Interviewer: Which surface of the target does this nanobody cover?

Designer: Mainly the helical stretch at the C-terminal end of the target, twitching motility protein PilT from a Prolixibacteraceae bacterium, along with a patch near its N-terminus. Every structure and outcome here is computed, and none is measured.

Interviewer: The target sequence is: MRRFIDANILFATLNKEYPLFTWSSRLLSLQGKHNIELFISPLCLAIAFYFSSKKSGEKRQEKKIEMLRQHIRITTIDQNITDQAIQNKLIHDFENGLEYYSAIQNKCNCIITENQKDFYFIEIEAIGCEAYIMQLQLR

The starting nanobody, numbered sequentially rather than by an antibody scheme, is: QVQLQESGGGLVEAGGSLRLSCLGSGLFSDFNAVGWFRQAPGKEREFVASIEVDVGRTNYADSVKGRFTISRDNAKNTVYLQMSSLKPEDTAVYYCAGLTRSGNPVWGQGTQVTVSS

Predicted structure:
């Protein structure tokens, strides 16, 4: 099961921001378990680290990056993904288009995001982090 | 609008037993699964037990296996958590939770369980 996560999930994890951290920390611990593979784009990663470094010391964020690399795979964003995001005229937020097509290129079948409504244009599932963890734990 | 409401919390001595109830305001058929989480002071909310609505399959956290039993009564639209051999470490606010068939999480308000040594 290949799952794409957005920047807000990573940010909450890096900064222990509740209530989302309760679920995001559990999500990241599942990498490689239950056939779950977690992906994030380099754009989402950069956004999450930029805002995290503004709230915390840079050396602490560097150590978190090293640990995070054990729990997340990184997608690519290239010209083909950019062209697909541009060509989809339903997309109003170009950044979300880049994230979606990078997820599709990595054969993700789900985007885990707190902003499900912003992904109205996708053909795969969008689900919140809490709902995803509850789906795994209650079944 | 589906809602869940817990009852049955209270104070109990170590080694004792307590039964929690979770009443749904709608039909449990609106859920794929219903279960229990708990949150001790200063700790993260953790999974305790669950039951799949259609088939009745149960799951338990390792810390409660053999001591807690989850069950349901579809006629009463109620899920139970029978807690036995209680330990002080079981002290927490217990939340009933469910995942609707449309994928939405639903939480109860919580009920306090206190296990005295």
């Amino acid at each position: 099961m290949r799952r794409f996560i957005d920047a807000n999930i990573l940010f909450a994890t890096l900064n222990k921001e509740y209530p989302l951290f309760t679920w995001s920390s559990r999500l990241l611990s599942l990498q490689g378990k239950h056939n779950i593979e977690l992906f994030i784009s380099p754009l989402c990663l950069a956004i999450a680290f930029y805002f995290s470094s503004k709230k915390s010391g840079e050396k602490r964020q560097e150590k978190k990056i090293e640990m995070l690399r054990q729990h997340i795979r990184i997608t690519t964003i290239d010209q083909n993904i950019t062209d697909q995001a541009i060509q989809n005229k339903l997309i109003h937020d170009f950044e979300n288009g880049l994230e979606y097509y990078s997820a599709i290129q990595n054969k993700c079948n789900c985007i885990i995001t707190e902003n499900q409504k912003d992904f109205y244009f996708i053909e795969i599932e969008a689900i919140g982090c809490e709902a995803y963890i509850m789906q795994l734990q209650l079944r | 609008q589906v809602q869940l409401q817990e009852s049955g919390g209270g104070l109990v001595e170590a080694g004792g037993s307590l039964r929690l109830s979770c009443l749904g305001s709608g039909l449990f058929s609106d859920f794929n699964a219903v279960g229990w989480f708990r949150q001790a002071p200063g700790k993260e909310r953790e999974f305790v037990a669950s039951i799949e609505v259609d088939v009745g399959r149960t799951n338990y956290a390792d810390s409660v296996k053999g001591r807690f039993t989850i069950s349901r009564d579809n006629a009463k639209n109620t899920v139970y958590l029978q807690m036995s051999s209680l330990k002080p470490e079981d002290t927490a606010v217990y939340y009933c939770a469910g995942l609707t068939r449309s994928g939405n999480p639903v939480w109860g308000q919580g009920t306090q369980v206190t296990v005295s040594s």

The first edit is in CDR3, where Gly103 only grazes the target's Ala131. G103N: keep or toss, binding-wise?

Designer: Keep; predicted binding improves greatly. Asn103 hydrogen-bonds to the target's Glu125 and rests against Ile127. Reaching that strand probably outweighs the hydrogen bonds the framework loses to the target's Tyr18 and Arg26. This variant becomes the parent, the best design so far and the base for further edits.

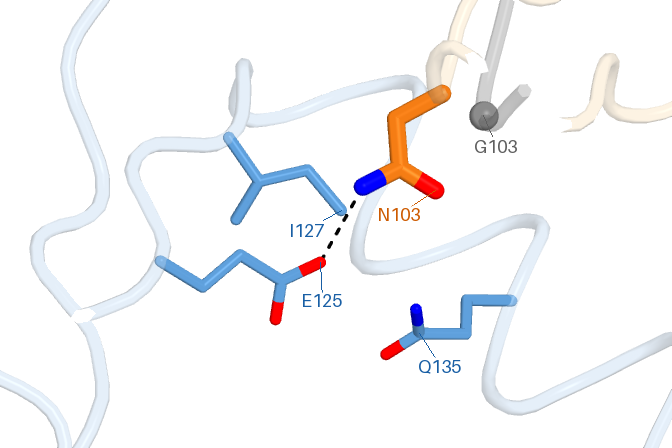
G103N near the target's Glu125, Ile127 and Gln135, with the old side chain gray, the new one orange and target residues blue. In every panel, a dashed line is a polar contact in that particular model; a bond that most other predictions lack is treated as absent in the text.

Interviewer: The binder's Asn32 brushes the target's Arg139, and its Pro105 lies against Glu130, Ala131 and Met134. So if I introduce N32F and P105D, does binding go down?

Designer: Yes, it is predicted to drop sharply, and no reliable bound arrangement emerges. Aspartate would replace a nonpolar ring with a negative charge beside the target's Glu130, a plausible cost, though Phe32 could also be responsible.

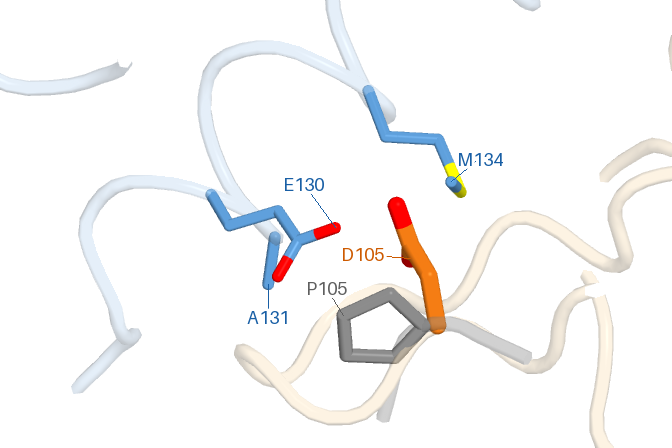
P105D overlaid on the parent's pose, with the target's Glu130, Ala131 and Met134.

Interviewer: The binder's Val34 makes slight contact with the target's Leu138, while its Asn103 holds Glu125 and Ile127. Is the variant with V34W and N103H a poorer binder than the parent?

Designer: Yes, a much poorer one in the prediction, with no dependable placement. Histidine may miss asparagine's hydrogen-bond geometry, or tryptophan may crowd a position that usually faces into the nanobody's core.

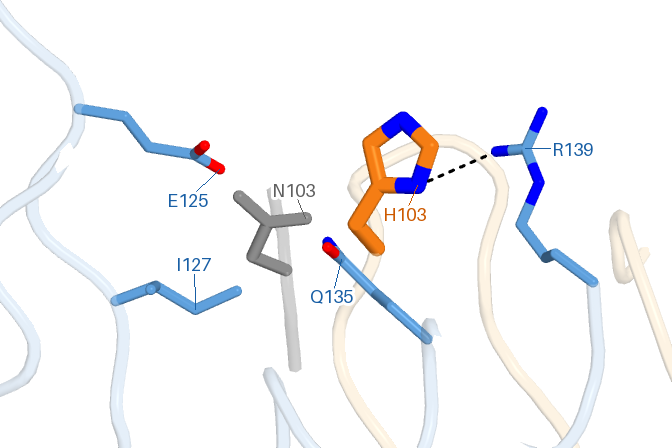
N103H with the target's Glu125, Ile127, Gln135 and Arg139.

Interviewer: Starting from those same residues and contacts, assess whether V34P with N103D damages binding.

Designer: It does; modelled binding suffers badly, and the docking is uncertain. Aspartate resembles asparagine in shape but could repel the target's Glu125, while proline could distort the binder's backbone. Their effects can't be separated here.

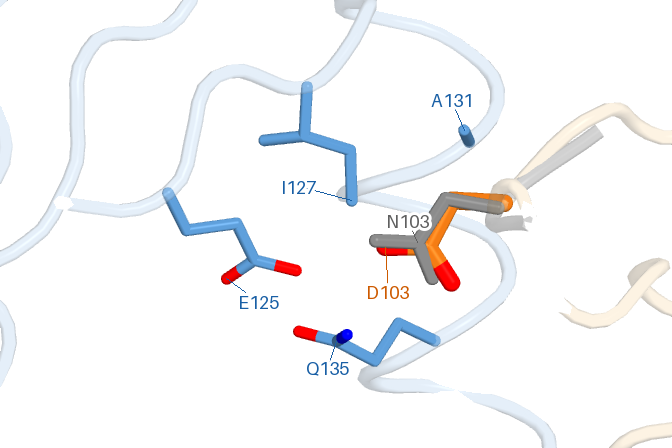
N103D overlaid on the parent's pose, with the target's Glu125, Ile127, Ala131 and Gln135.

Interviewer: In CDR2, Glu52 leans on the target's Arg139, and Asn59 skims the target's Leu138 and Arg139. E52S with N59V: keep or toss?

Designer: Toss; predicted binding worsens. Ser52 has no lasting contact, and Val59 only grazes Arg139. In the framework, Arg45 gains a backbone hydrogen bond to the target's Arg26 and Trp107 meets its Trp23, but Phe37 comes off its Gln137. Losing an acidic side chain beside Arg139 may be part of the cost.

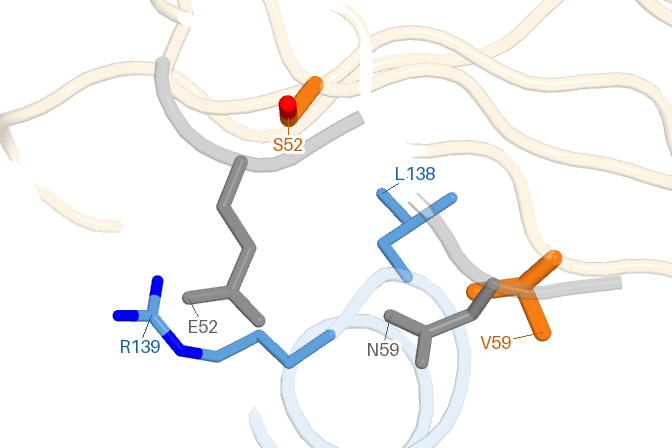
N59V and E52S with the target's Leu138 and Arg139.

Interviewer: The binder's Arg57 has no stable partner. Its Gly98 lightly touches the target's Met134 and Leu138, and its Leu99 sits against Ala131, Met134 and Gln135. If I introduce R57N, G98F and L99V, does binding go down?

Designer: Yes, computed binding falls steeply, leaving no trustworthy contacts to read. A phenyl ring may not fit where glycine lies so near the helix, but no single edit can be blamed.

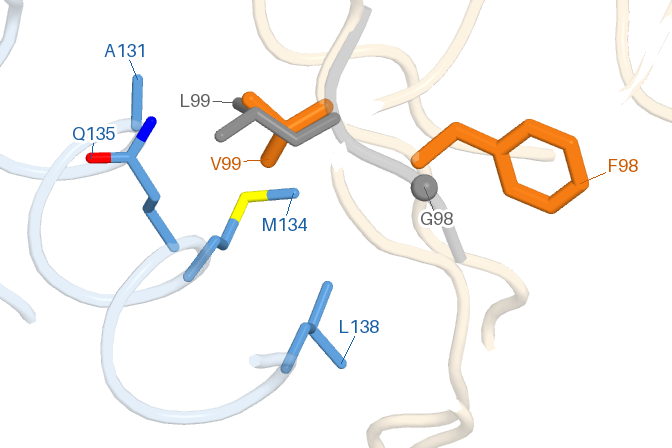
L99V and G98F with the target's Ala131, Met134, Gln135 and Leu138.

Interviewer: The binder's Gly35 just reaches the target's Leu138, and its Asn103 engages Glu125 and Ile127. Is the variant with G35N and N103G a poorer binder than the parent?

Designer: Yes, it is expected to be far poorer, and its position on the target is unresolved. Restoring glycine removes the side chain that helped earlier. Asn35 may add crowding near Leu138.

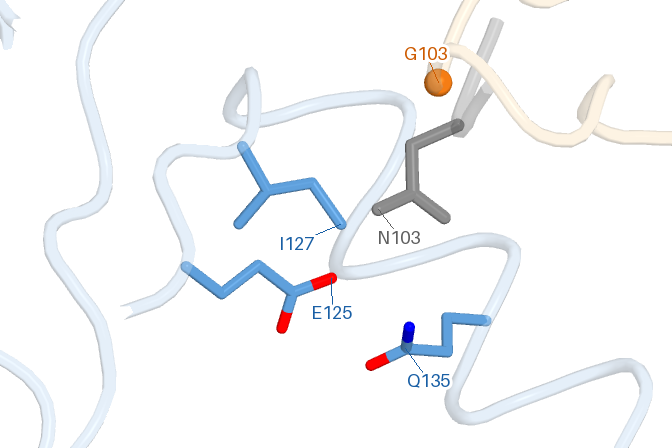
N103G overlaid on the parent's pose, with the target's Glu125, Ile127 and Gln135.

Interviewer: Back to the binder's Gly98, at the edge of the target's Met134 and Leu138. Assess whether G98R alone damages binding.

Designer: It does; predicted binding suffers severely, with no convincing complex. This time the cause is isolated. I infer that there is too little room for a large side chain, or that the backbone needs glycine's flexibility. Either would also fit the variant containing G98F.

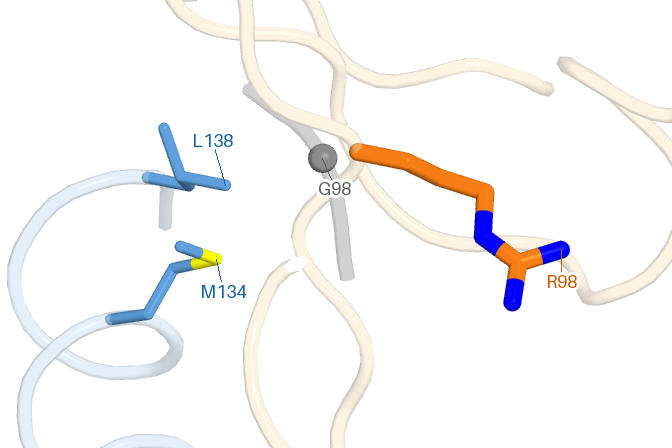
G98R overlaid on the parent's pose, with the target's Met134 and Leu138.

Interviewer: The binder's Ala33 rests on the target's Leu138, and its Asn59 brushes Leu138 and Arg139. A33V with N59V: keep or toss?

Designer: Toss; modelled binding is much worse. Val33 and Val59 keep the same contacts, so those don't explain it. Both variants containing N59V lose ground, but neither isolates it.

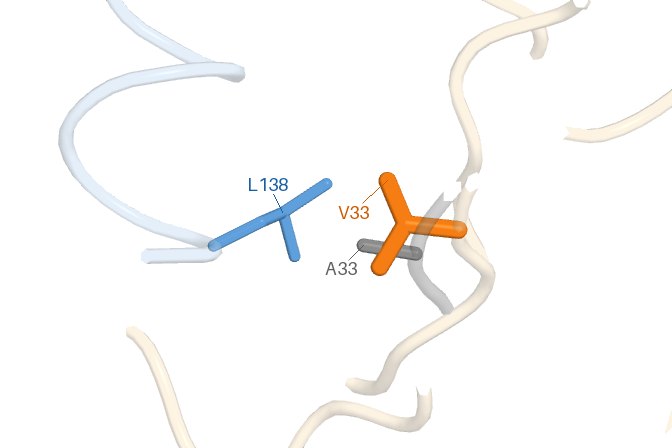
A33V with the target's Leu138.

Interviewer: The binder's Ala33 and Ser50 both press on the target's Leu138, and Ser50 hydrogen-bonds to its backbone. Pro105 covers the target's Glu130, Ala131 and Met134. If I introduce A33E, S50V and P105Y, does binding go down?

Designer: Yes, the predicted drop is large, and no binding mode is clear. Valine lacks serine's hydrogen-bonding hydroxyl, while glutamate and tyrosine add bulk at close contacts. Any of these could contribute.

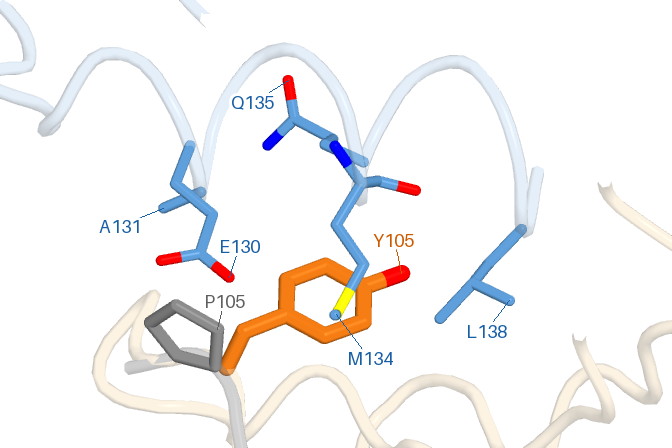
P105Y overlaid on the parent's pose, with the target's Glu130, Ala131, Met134, Gln135 and Leu138.

Interviewer: The binder's Val34 grazes the target's Leu138, its Leu99 lies on Ala131, Met134 and Gln135, and its Val106 has no consistent contact. Is the variant with V34I, L99V and V106R a poorer binder than the parent?

Designer: No, it is predicted to bind better, and it becomes the parent. Ile34 and Val99 keep the old contacts, and Arg106 just reaches the target's Met134. The binder's Ala97 now settles against Met134, and its Asn103 adds a hydrogen bond to the backbone of the target's Ala126. Together the edits may seat CDR3 more snugly.

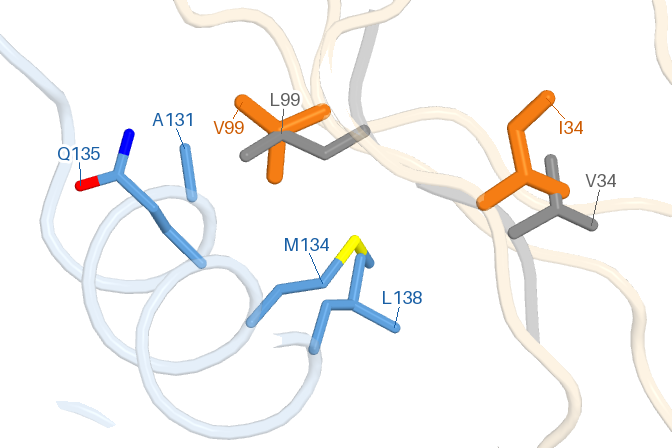
L99V and V34I with the target's Ala131, Met134, Gln135 and Leu138.

Interviewer: The binder's Ser50 still bonds to the backbone of the target's Leu138. Its Pro105 covers Glu130, Ala131 and Met134, and its Arg106 skims Met134. Assess whether S50I, P105Y and R106F damage binding.

Designer: They do; computed binding suffers greatly, without a credible docking. Again the hydroxyl at 50 and the proline at 105 disappear together, so I suspect both but can't separate them from each other or from R106F.

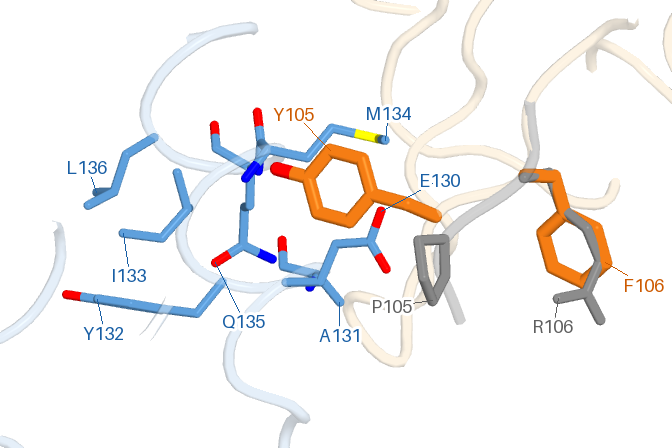
P105Y and R106F overlaid on the parent's pose, with the target's Glu130 through Leu136.

Interviewer: The binder's Asn32 and Asn59 both lightly touch the target's Arg139, and Asn59 also brushes Leu138. N32K with N59R: keep or toss?

Designer: Keep; predicted binding improves, making this the parent. Lys32 forms a salt bridge with the target's Glu125 and a hydrogen bond to Gln135. Arg59 hydrogen-bonds to the backbone of the target's Gln137 and lies along Arg139. The binder's Glu52 regains its packing against Arg139, while its Val99 comes off Ala131. The longer, basic side chains probably reach partners that asparagine cannot, though neither earns the credit alone.

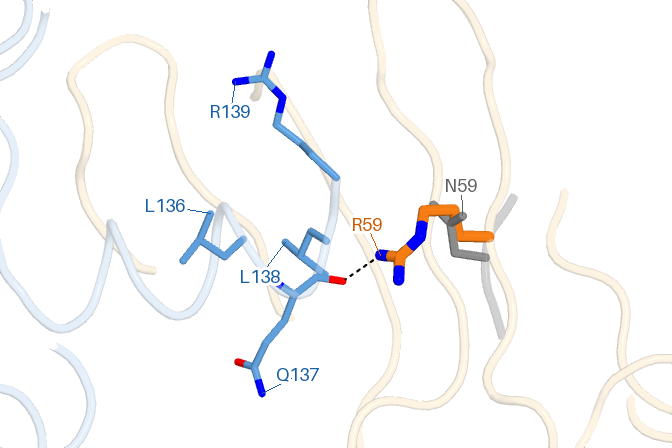
N59R with the target's Leu136, Gln137, Leu138 and Arg139.

Interviewer: So the binder's Arg59 holds the target's Gln137 and Arg139, its Gly98 grazes Met134 and Leu138, and its Asn103 engages Glu125, Ala126 and Ile127. If I introduce R59E, G98E and N103A, does binding go down?

Designer: Yes, it is expected to drop heavily, and the complex is poorly defined. The edits remove the side-chain hydrogen-bond donors at 59 and 103 and put bulk at 98, all plausible costs.

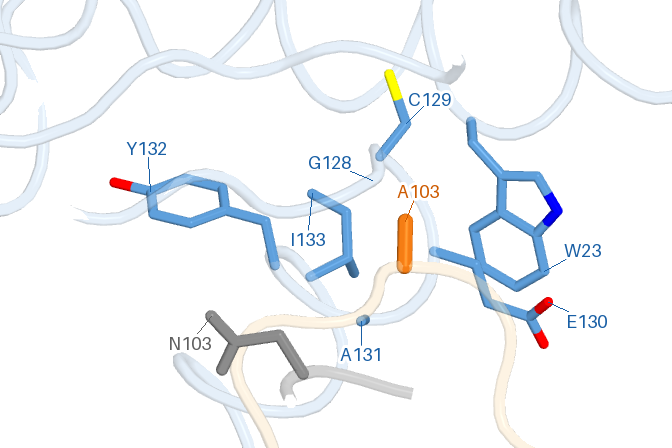
N103A overlaid on the parent's pose, with the target's Trp23 and Gly128 through Ile133.

Interviewer: The binder's Ala33 still sits against the target's Leu138. Is the A33D variant a poorer binder than the parent?

Designer: No, it is predicted to be about equivalent, so the parent keeps alanine. Asp33 retains the Leu138 contact and adds packing and a salt bridge with the target's Arg139. The cost of stripping water from the charge may cancel that gain.

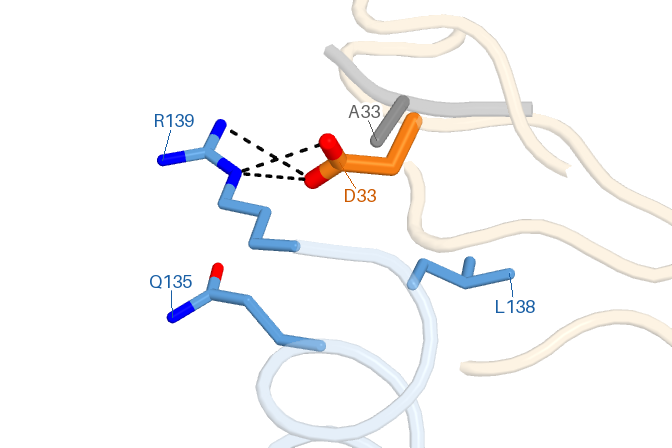
A33D with the target's Gln135, Leu138 and Arg139.

Interviewer: Which design is best overall?

Designer: The one carrying N32K, V34I, N59R, L99V, G103N and V106R. It is predicted to bind far better than the start, with moderate confidence in the modelled interface.

Its sequence is: QVQLQESGGGLVEAGGSLRLSCLGSGLFSDFKAIGWFRQAPGKEREFVASIEVDVGRTRYADSVKGRFTISRDNAKNTVYLQMSSLKPEDTAVYYCAGVTRSNNPRWGQGTQVTVSS

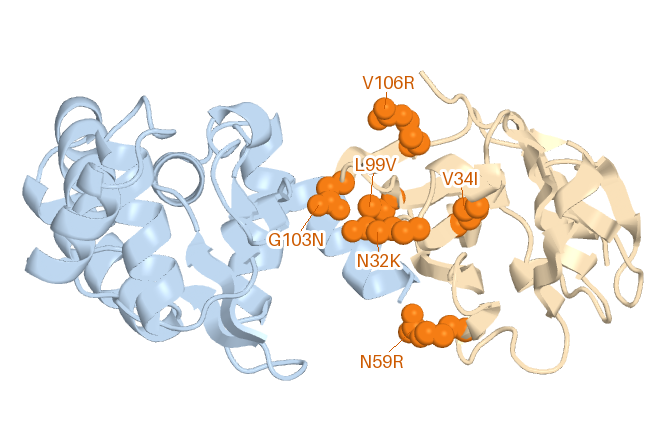
The whole final complex, with the target pale blue, the binder pale orange and side chains that differ from the start as orange spheres.

Interviewer: What does this target want from a binder?

Designer: The predictions favor polar partners for the target's strand from Glu125 to Ile127. The binder's Asn103 has the clearest support. Long, basic side chains at 32 and 59 help as a pair, reaching the target's Glu125 and the end of its helix.

Along that helix, they favor compact binder residues: Ala97, Val99 and Pro105 around the target's Met134, and Ala33 and the hydrogen-bonding Ser50 at its Leu138. Framework aromatics complete the surface, with Phe37 and Phe47 on the target's Gln137 and Leu138, and Trp107 on its Glu130 and Met134. The binder's Ile34, Val99 and Arg106 are supported only as a set.

They argue against a large side chain in place of the binder's Gly98. Replacing Ser50, Asn103 or Pro105, or putting tryptophan or proline at 34 or valine at 59, also looks risky, though those edits come only in combinations. And as Asp33 shows, an added salt bridge need not improve predicted binding.